The target is an acyl carrier protein from Pontibacter: MATLVYNTRTIRDEVVKIVCSVKRIKPGQLRRAKDFTELNFDILDLVDIILKVEKFFGVVIPDEVPVYSVDDFVKFIYSQTAKRAV

The starting design is a 70-residue minibinder: PSKAEALALIAEYMREIEEKFGDKATVELINREVVPGRFGKKLEDLTEAEAALLLRIYSIVYHMLKHAHQ

Here is the predicted structure of the unmutated complex.
Amino acid sequence: MATLVYNTRTIRDEVVKIVCSVKRIKPGQLRRAKDFTELNFDILDLVDIILKVEKFFGVVIPDEVPVYSVDDFVKFIYSQTAKRAV
Amino acid sequence: PSKAEALALIAEYMREIEEKFGDKATVELINREVVPGRFGKKLEDLTEAEAALLLRIYSIVYHMLKHAHQ
Repeated sequence: MATLVYNTRTIRDEVVKIVCSVKRIKPGQLRRAKDFTELNFDILDLVDIILKVEKFFGVVIPDEVPVYSVDDFVKFIYSQTAKRAV
Repeated sequence: PSKAEALALIAEYMREIEEKFGDKATVELINREVVPGRFGKKLEDLTEAEAALLLRIYSIVYHMLKHAHQ
């Protein structure tokens, strides 16, 4: 049992921190947007977010998995850490 | 992957992005902002780990472009 199990709130909080570290936006702006395309992120911003999320959570996000919103990241990360815990 | 394998796949992604999406500007952006801007090196001088990272960046970009062009 080496893997810490994150709940979705904890995952979301950390993903929000990472996104705001890459872009200077407020969490409220992020919460109100449907996805990152509404926030003027360029393609390298999204790459940076993906790489930072992978490093923090110790996961690899397959290229075919869509991660265009905070919720997309939360869903994927939770599925990976919950699998490990069970 | 080996450095040589990573560089070969990177070159393939560059061609595919230009050919499939007509997006030479994105290739130039990566080559300007990532390779010299973040690594401070020429492509040929990257370490194996840096080349693997660059390959991952190109893979992510390719799939984002593929999604946008659906």

The site combines a hydrophobic helical patch (target Ile43, Leu44, Leu46, Val47, Ile50 and Leu51) with acidic side chains (target Asp42, Asp48, Glu54 and Asp63). Target Ile61 and Tyr68 contribute from loops. The binder faces this surface with helices 2 and 3.

Both the structures and the verdicts on whether binding rises, falls or holds are computed, not measured. Residues belong to the binder unless marked as the target's, and the starting design is the current lead until a mutant surpasses it.

## Mutant 1

What does tyrosine in place of Leu29 do to target engagement?

Prediction: Probably weaker engagement, so the lead stands. On helix 2, Leu29 rests against target Leu44, whereas tyrosine only grazes target Asp42 and Leu44. Leu65 also loses contact with target Ile43, suggesting that the larger ring seats poorly in this design.

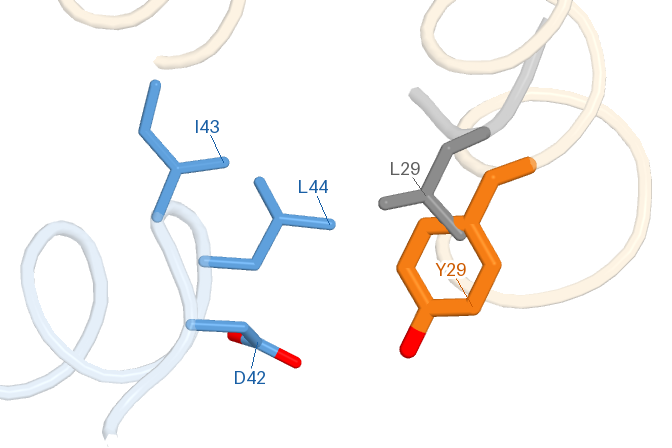
Tyrosine (orange) in place of Leu29 (gray), with target Asp42, Ile43 and Leu44 in blue. The close-ups each come from a single predicted structure, whose polar contacts are dashed; some don't hold up in repeat predictions, and the text doesn't count them.

## Mutant 2

Does tyrosine in place of both Leu29 and Ser59 gain or lose affinity against the current lead?

Prediction: It is expected to lose affinity. Leu29 meets target Leu44, and Ser59 on helix 3 hydrogen-bonds to target Asp63. Neither tyrosine can be placed reliably, so the contacts cannot explain the loss.

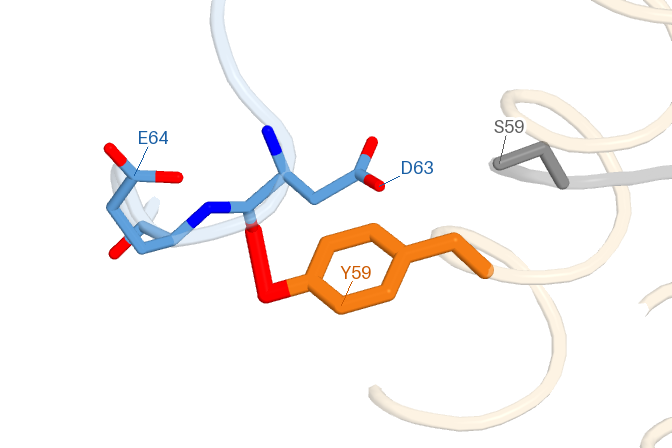
Tyrosine in place of Ser59, with target Asp63 and Glu64.

## Mutant 3

What verdict would you give aspartate in place of Glu33 plus histidine in place of Arg38?

Prediction: Unfavourable; modelled binding goes down. On helix 2, Glu33 lies against target Leu44 and Arg38 forms a salt bridge with target Asp48. Neither shorter replacement keeps a steady contact, and either could be responsible.

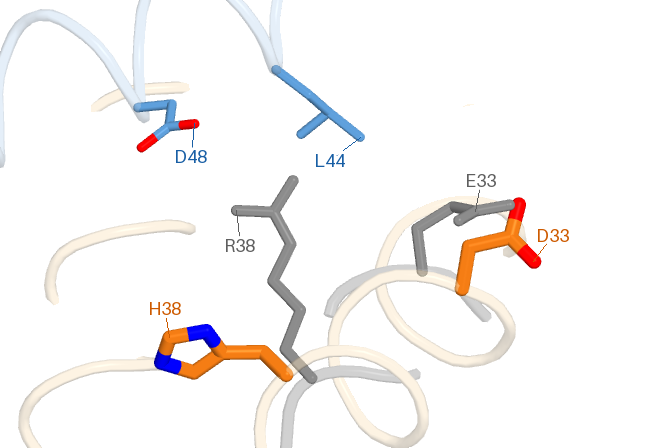
Aspartate in place of Glu33 and histidine in place of Arg38, with target Leu44 and Asp48.

## Mutant 4

Which direction does binding move with methionine in place of Phe39?

Prediction: Upward in the model, and this mutant becomes the current lead. Neither side chain at this helix 2 position steadily touches the target, so the contacts leave the gain unexplained.

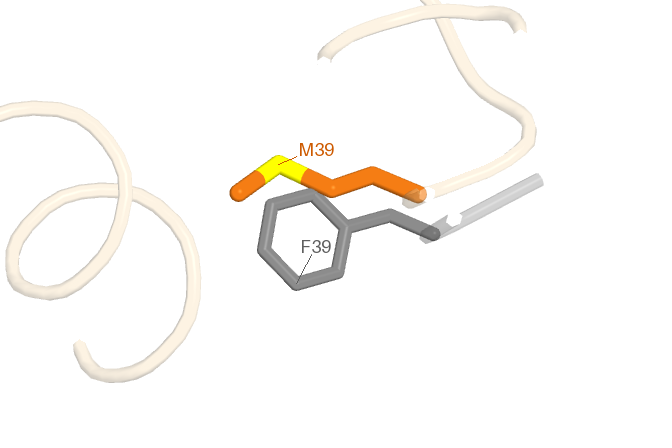
Methionine in place of Phe39, with no target residue near enough to draw.

## Mutant 5

Any binding penalty or bonus from alanine in place of Val61?

Prediction: A computed penalty. Alanine on helix 3 still touches target Ile43, as valine does, but Leu65 loses its contact there while Leu29 picks up target Asp42. The smaller side chain probably leaves the packing around target Ile43 looser.

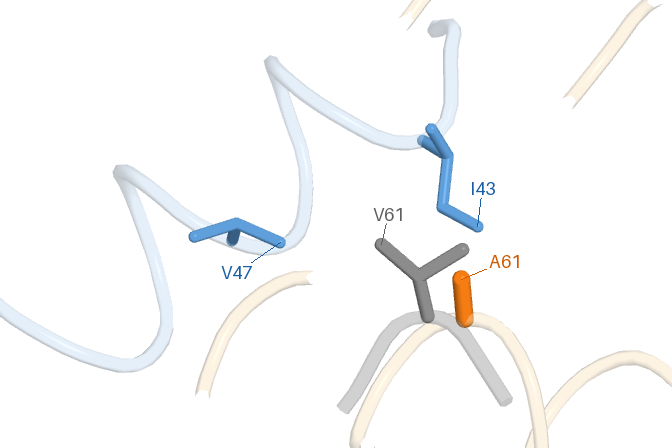
Alanine in place of Val61, with target Ile43 and Val47.

## Mutant 6

How does target engagement respond to isoleucine in place of Met64?

Prediction: Engagement is expected to strengthen, and Ile64 joins Met39 in the current lead. On helix 3, isoleucine keeps methionine's contacts with target Ile43 and Leu46 and adds target Tyr68. A stiffer, branched side chain may fit this hydrophobic corner more snugly.

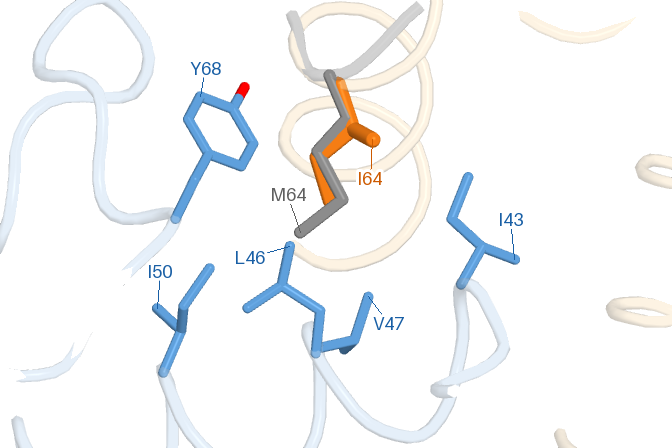
Isoleucine in place of Met64, with target Ile43, Leu46 and Tyr68.

## Mutant 7

Does the current lead, now carrying Met39 and Ile64, gain or lose affinity with tyrosine in place of Leu29?

Prediction: Neither; computed affinity is about the same, and the swap is not kept. Where leucine meets only target Leu44, tyrosine now lies against target Asp42, Ile43 and Leu44 and hydrogen-bonds to that aspartate. Ile30 also settles against target Leu44. A richer set of contacts need not make a better design.

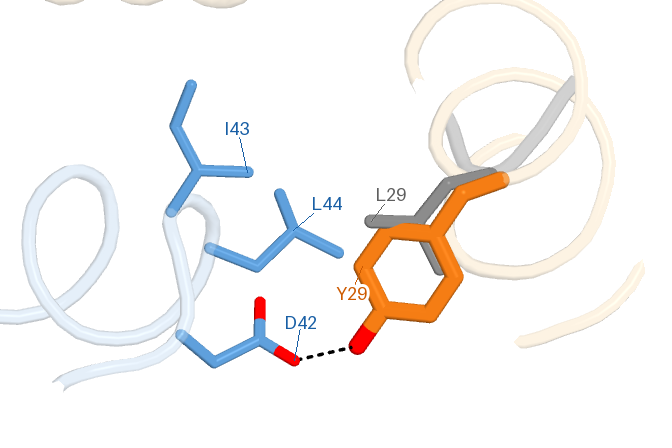
Tyrosine in place of Leu29, with target Asp42, Ile43 and Leu44.

## Mutant 8

How would you judge methionine in place of Val61?

Prediction: Very unfavourable; modelled binding falls sharply. Methionine keeps valine's contact with target Ile43, but Val34 loses target Leu44. Since alanine also fares worse, the space seems suited to valine's size, and a longer chain may nudge helix 2 away.

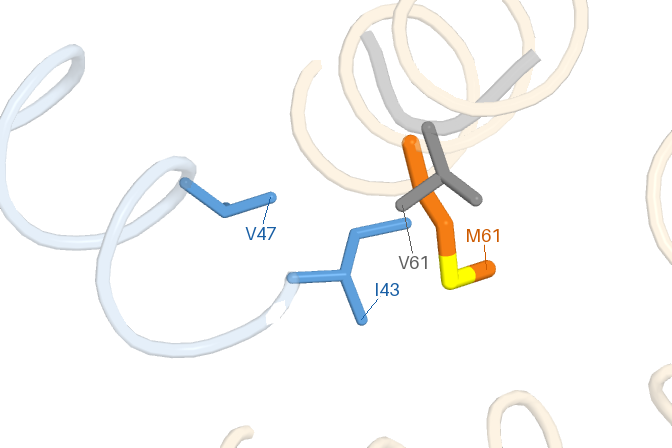
Methionine in place of Val61, with target Ile43 and Val47.

## Mutant 9

Which way does binding move with tyrosine in place of Arg38 and aspartate in place of Ser59?

Prediction: Far downward in the model. Arg38's salt bridge to target Asp48 and Ser59's hydrogen bond to target Asp63 vanish without replacement, and Arg56 loses its bridge to target Asp63. Removing positive charge and adding negative charge probably suits this acidic surface badly, though the swaps' shares cannot be separated.

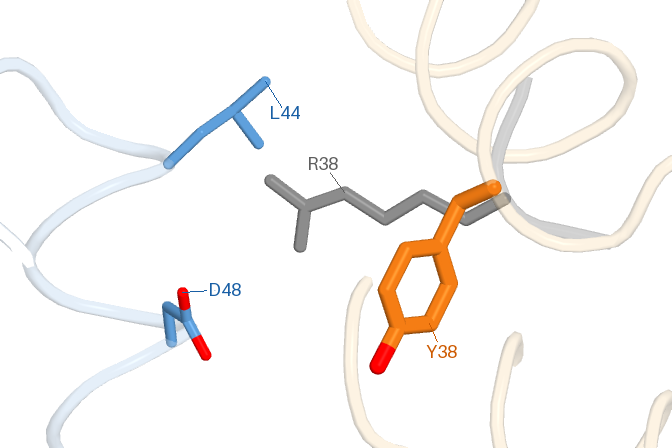
Tyrosine in place of Arg38, with target Leu44 and Asp48.

## Mutant 10

Any bonus or penalty from methionine in place of Ile57 plus arginine in place of Leu65?

Prediction: A large penalty in computed binding. On helix 3, methionine retains Ile57's contacts with target Val47 and Leu51, but arginine only brushes target Ile43, which leucine covers. Leu53 gains target Leu51, while Glu33 loses target Leu44 and Ser59 its hydrogen bond to target Asp63. Charge beside a hydrophobic patch may be costly, but neither swap is tested alone.

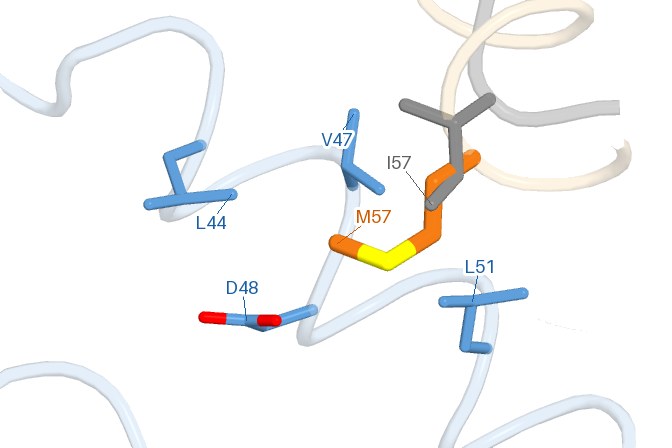
Methionine in place of Ile57, with target Leu44, Val47, Asp48 and Leu51.

## Mutant 11

What follows for target engagement from lysine in place of Arg56?

Prediction: Weaker engagement is expected. From helix 3, Arg56 bridges target Glu54 and Asp63 and hydrogen-bonds to the backbone of target Ile61. Lysine touches target Leu51 but keeps only the bridge to target Glu54, and Val34 loses target Leu44. Charge alone seems insufficient, since arginine's broad guanidinium group can span partners that lysine misses.

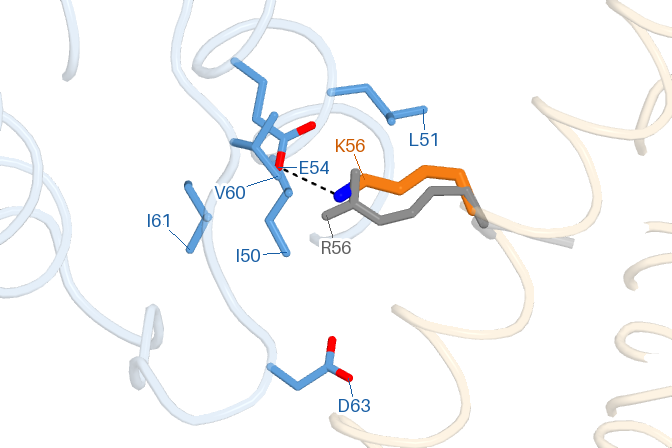
Lysine in place of Arg56, with target Leu51, Glu54, Ile61 and Asp63.

## Mutant 12

Is affinity gained or lost with phenylalanine in place of Arg38?

Prediction: Modelled affinity drops. The salt bridge to target Asp48 disappears and the uncharged ring finds no steady partner. This lone swap supports the inference that the charge pair matters.

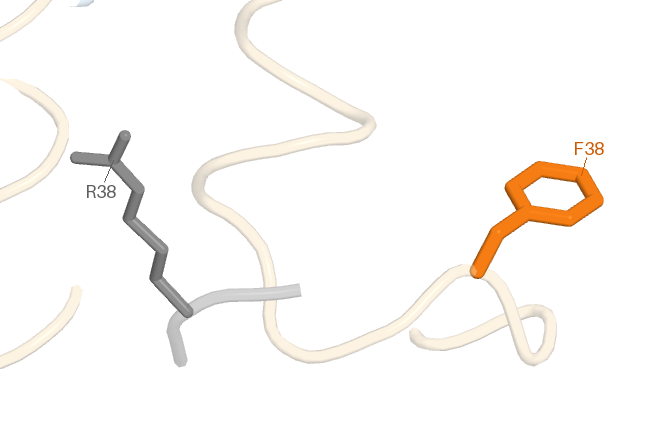
Phenylalanine in place of Arg38, with the old binder overlaid on the new pose and no target residue near enough to draw.

## Mutant 13

What is your verdict on glycine in place of Leu29?

Prediction: Unfavourable; computed binding goes down. Lacking a side chain, glycine gives up leucine's contact with target Leu44, and its flexibility may also loosen helix 2.

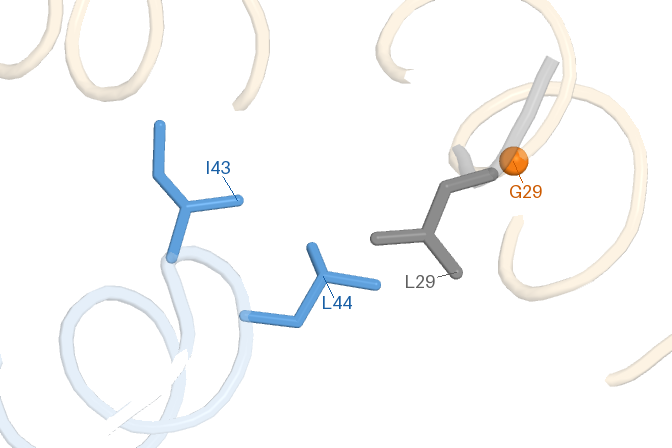
Glycine in place of Leu29, with target Ile43 and Leu44.

## Mutant 14

Where does binding go with alanine in place of Ile30?

Prediction: Steeply downward in the model. Ile30 on helix 2 only skims target Leu44, and alanine makes no lasting contact. So small a change hardly explains the drop; isoleucine may help support the binder's own fold.

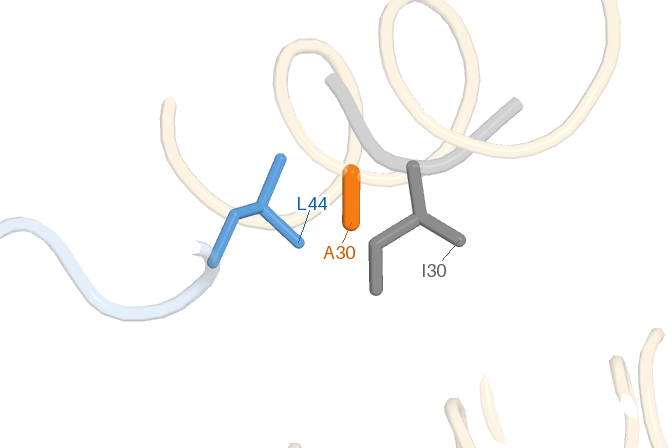
Alanine in place of Ile30, with target Leu44.

## Mutant 15

Any cost or benefit from tyrosine in place of Arg56?

Prediction: A large cost in computed binding. Tyrosine leans on target Leu51 and Glu54 and hydrogen-bonds to the latter, but arginine's salt bridges and backbone bond are gone. Ser59 also lets go of target Asp63. A neutral ring apparently cannot sustain this polar network.

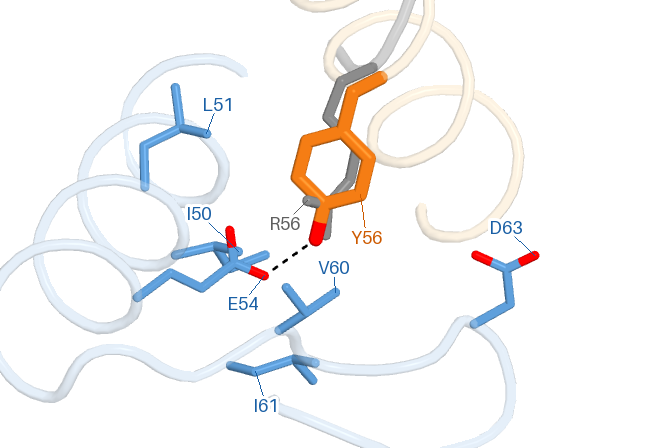
Tyrosine in place of Arg56, with target Leu51, Glu54, Ile61 and Asp63.

## Mutant 16

What happens to target engagement with tyrosine in place of Leu29 and glycine in place of Pro36?

Prediction: Stronger engagement is expected, and both swaps enter the current lead. Tyrosine again extends leucine's contact with target Leu44 to target Asp42 and Ile43, hydrogen-bonding to the aspartate, while Ile57 loses target Leu51. Neither proline nor glycine at position 36 steadily touches the target. Because tyrosine alone is neutral on the same lead, glycine seems to tip the balance, perhaps by relaxing helix 2. Whether it helps without tyrosine is untested.

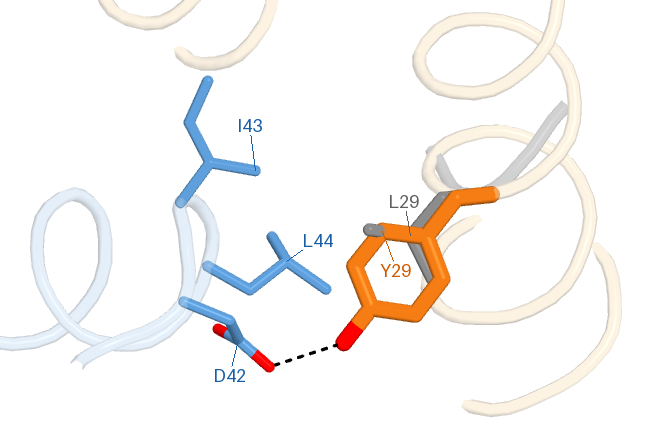
Tyrosine in place of Leu29, with target Asp42, Ile43 and Leu44.

## Mutant 17

Does threonine in place of Ile60 raise or lower affinity relative to the current lead?

Prediction: Modelled affinity is far lower, so the lead stands. Ile60 on helix 3 nestles against target Val47, Ile50 and Leu51. Threonine loses the last of these, and Arg56 releases target Ile61 and Asp63. A smaller, polar residue probably covers the patch poorly and unsettles the neighbouring network.

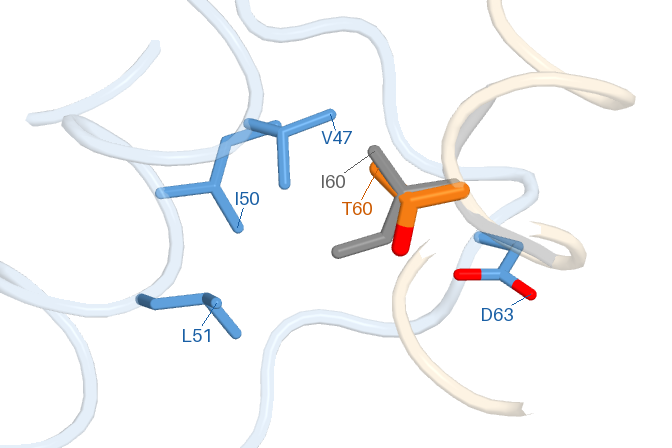
Threonine in place of Ile60, with target Val47, Ile50, Leu51 and Asp63.

## What the target wants

The best design is mutant 16, which carries Tyr29, Gly36, Met39 and Ile64. It is predicted to bind far better than the start, with a confidently modelled interface.

Its sequence is: PSKAEALALIAEYMREIEEKFGDKATVEYINREVVGGRMGKKLEDLTEAEAALLLRIYSIVYHILKHAHQ

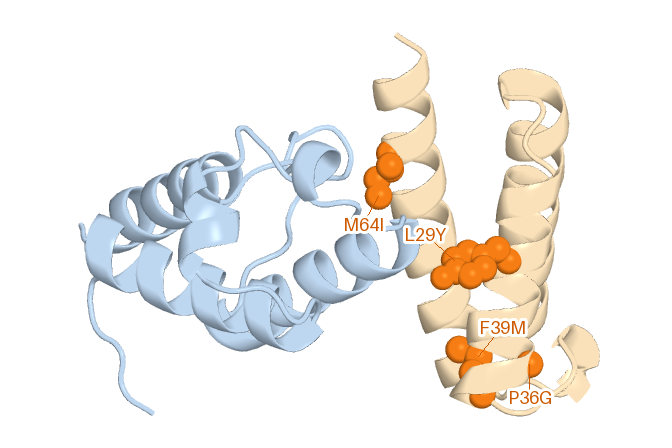
The final complex, with the target pale blue, the binder pale orange and side chains that differ from the start as orange spheres.

The predictions favour closely fitted, branched hydrophobic side chains on helix 3: Ile60 over target Val47, Ile50 and Leu51, Val61 against target Ile43, and Ile64 against target Ile43 and Leu46. Ile57 and Leu65 complete that face, although they are only tested together. On helix 2, Tyr29, Ile30, Glu33 and Val34 surround target Leu44, with tyrosine an improvement only alongside Gly36. Met39 helps without steady target contact.

For the target's acidic residues, the predictions favour arginine: Arg38 for target Asp48, and Arg56 for target Glu54, Asp63 and the backbone of target Ile61. Ser59 adds a hydrogen bond to target Asp63. They argue against replacing either arginine, even with lysine at position 56, against resizing Val61, against trimming positions 29 or 30, and against a small polar residue at position 60.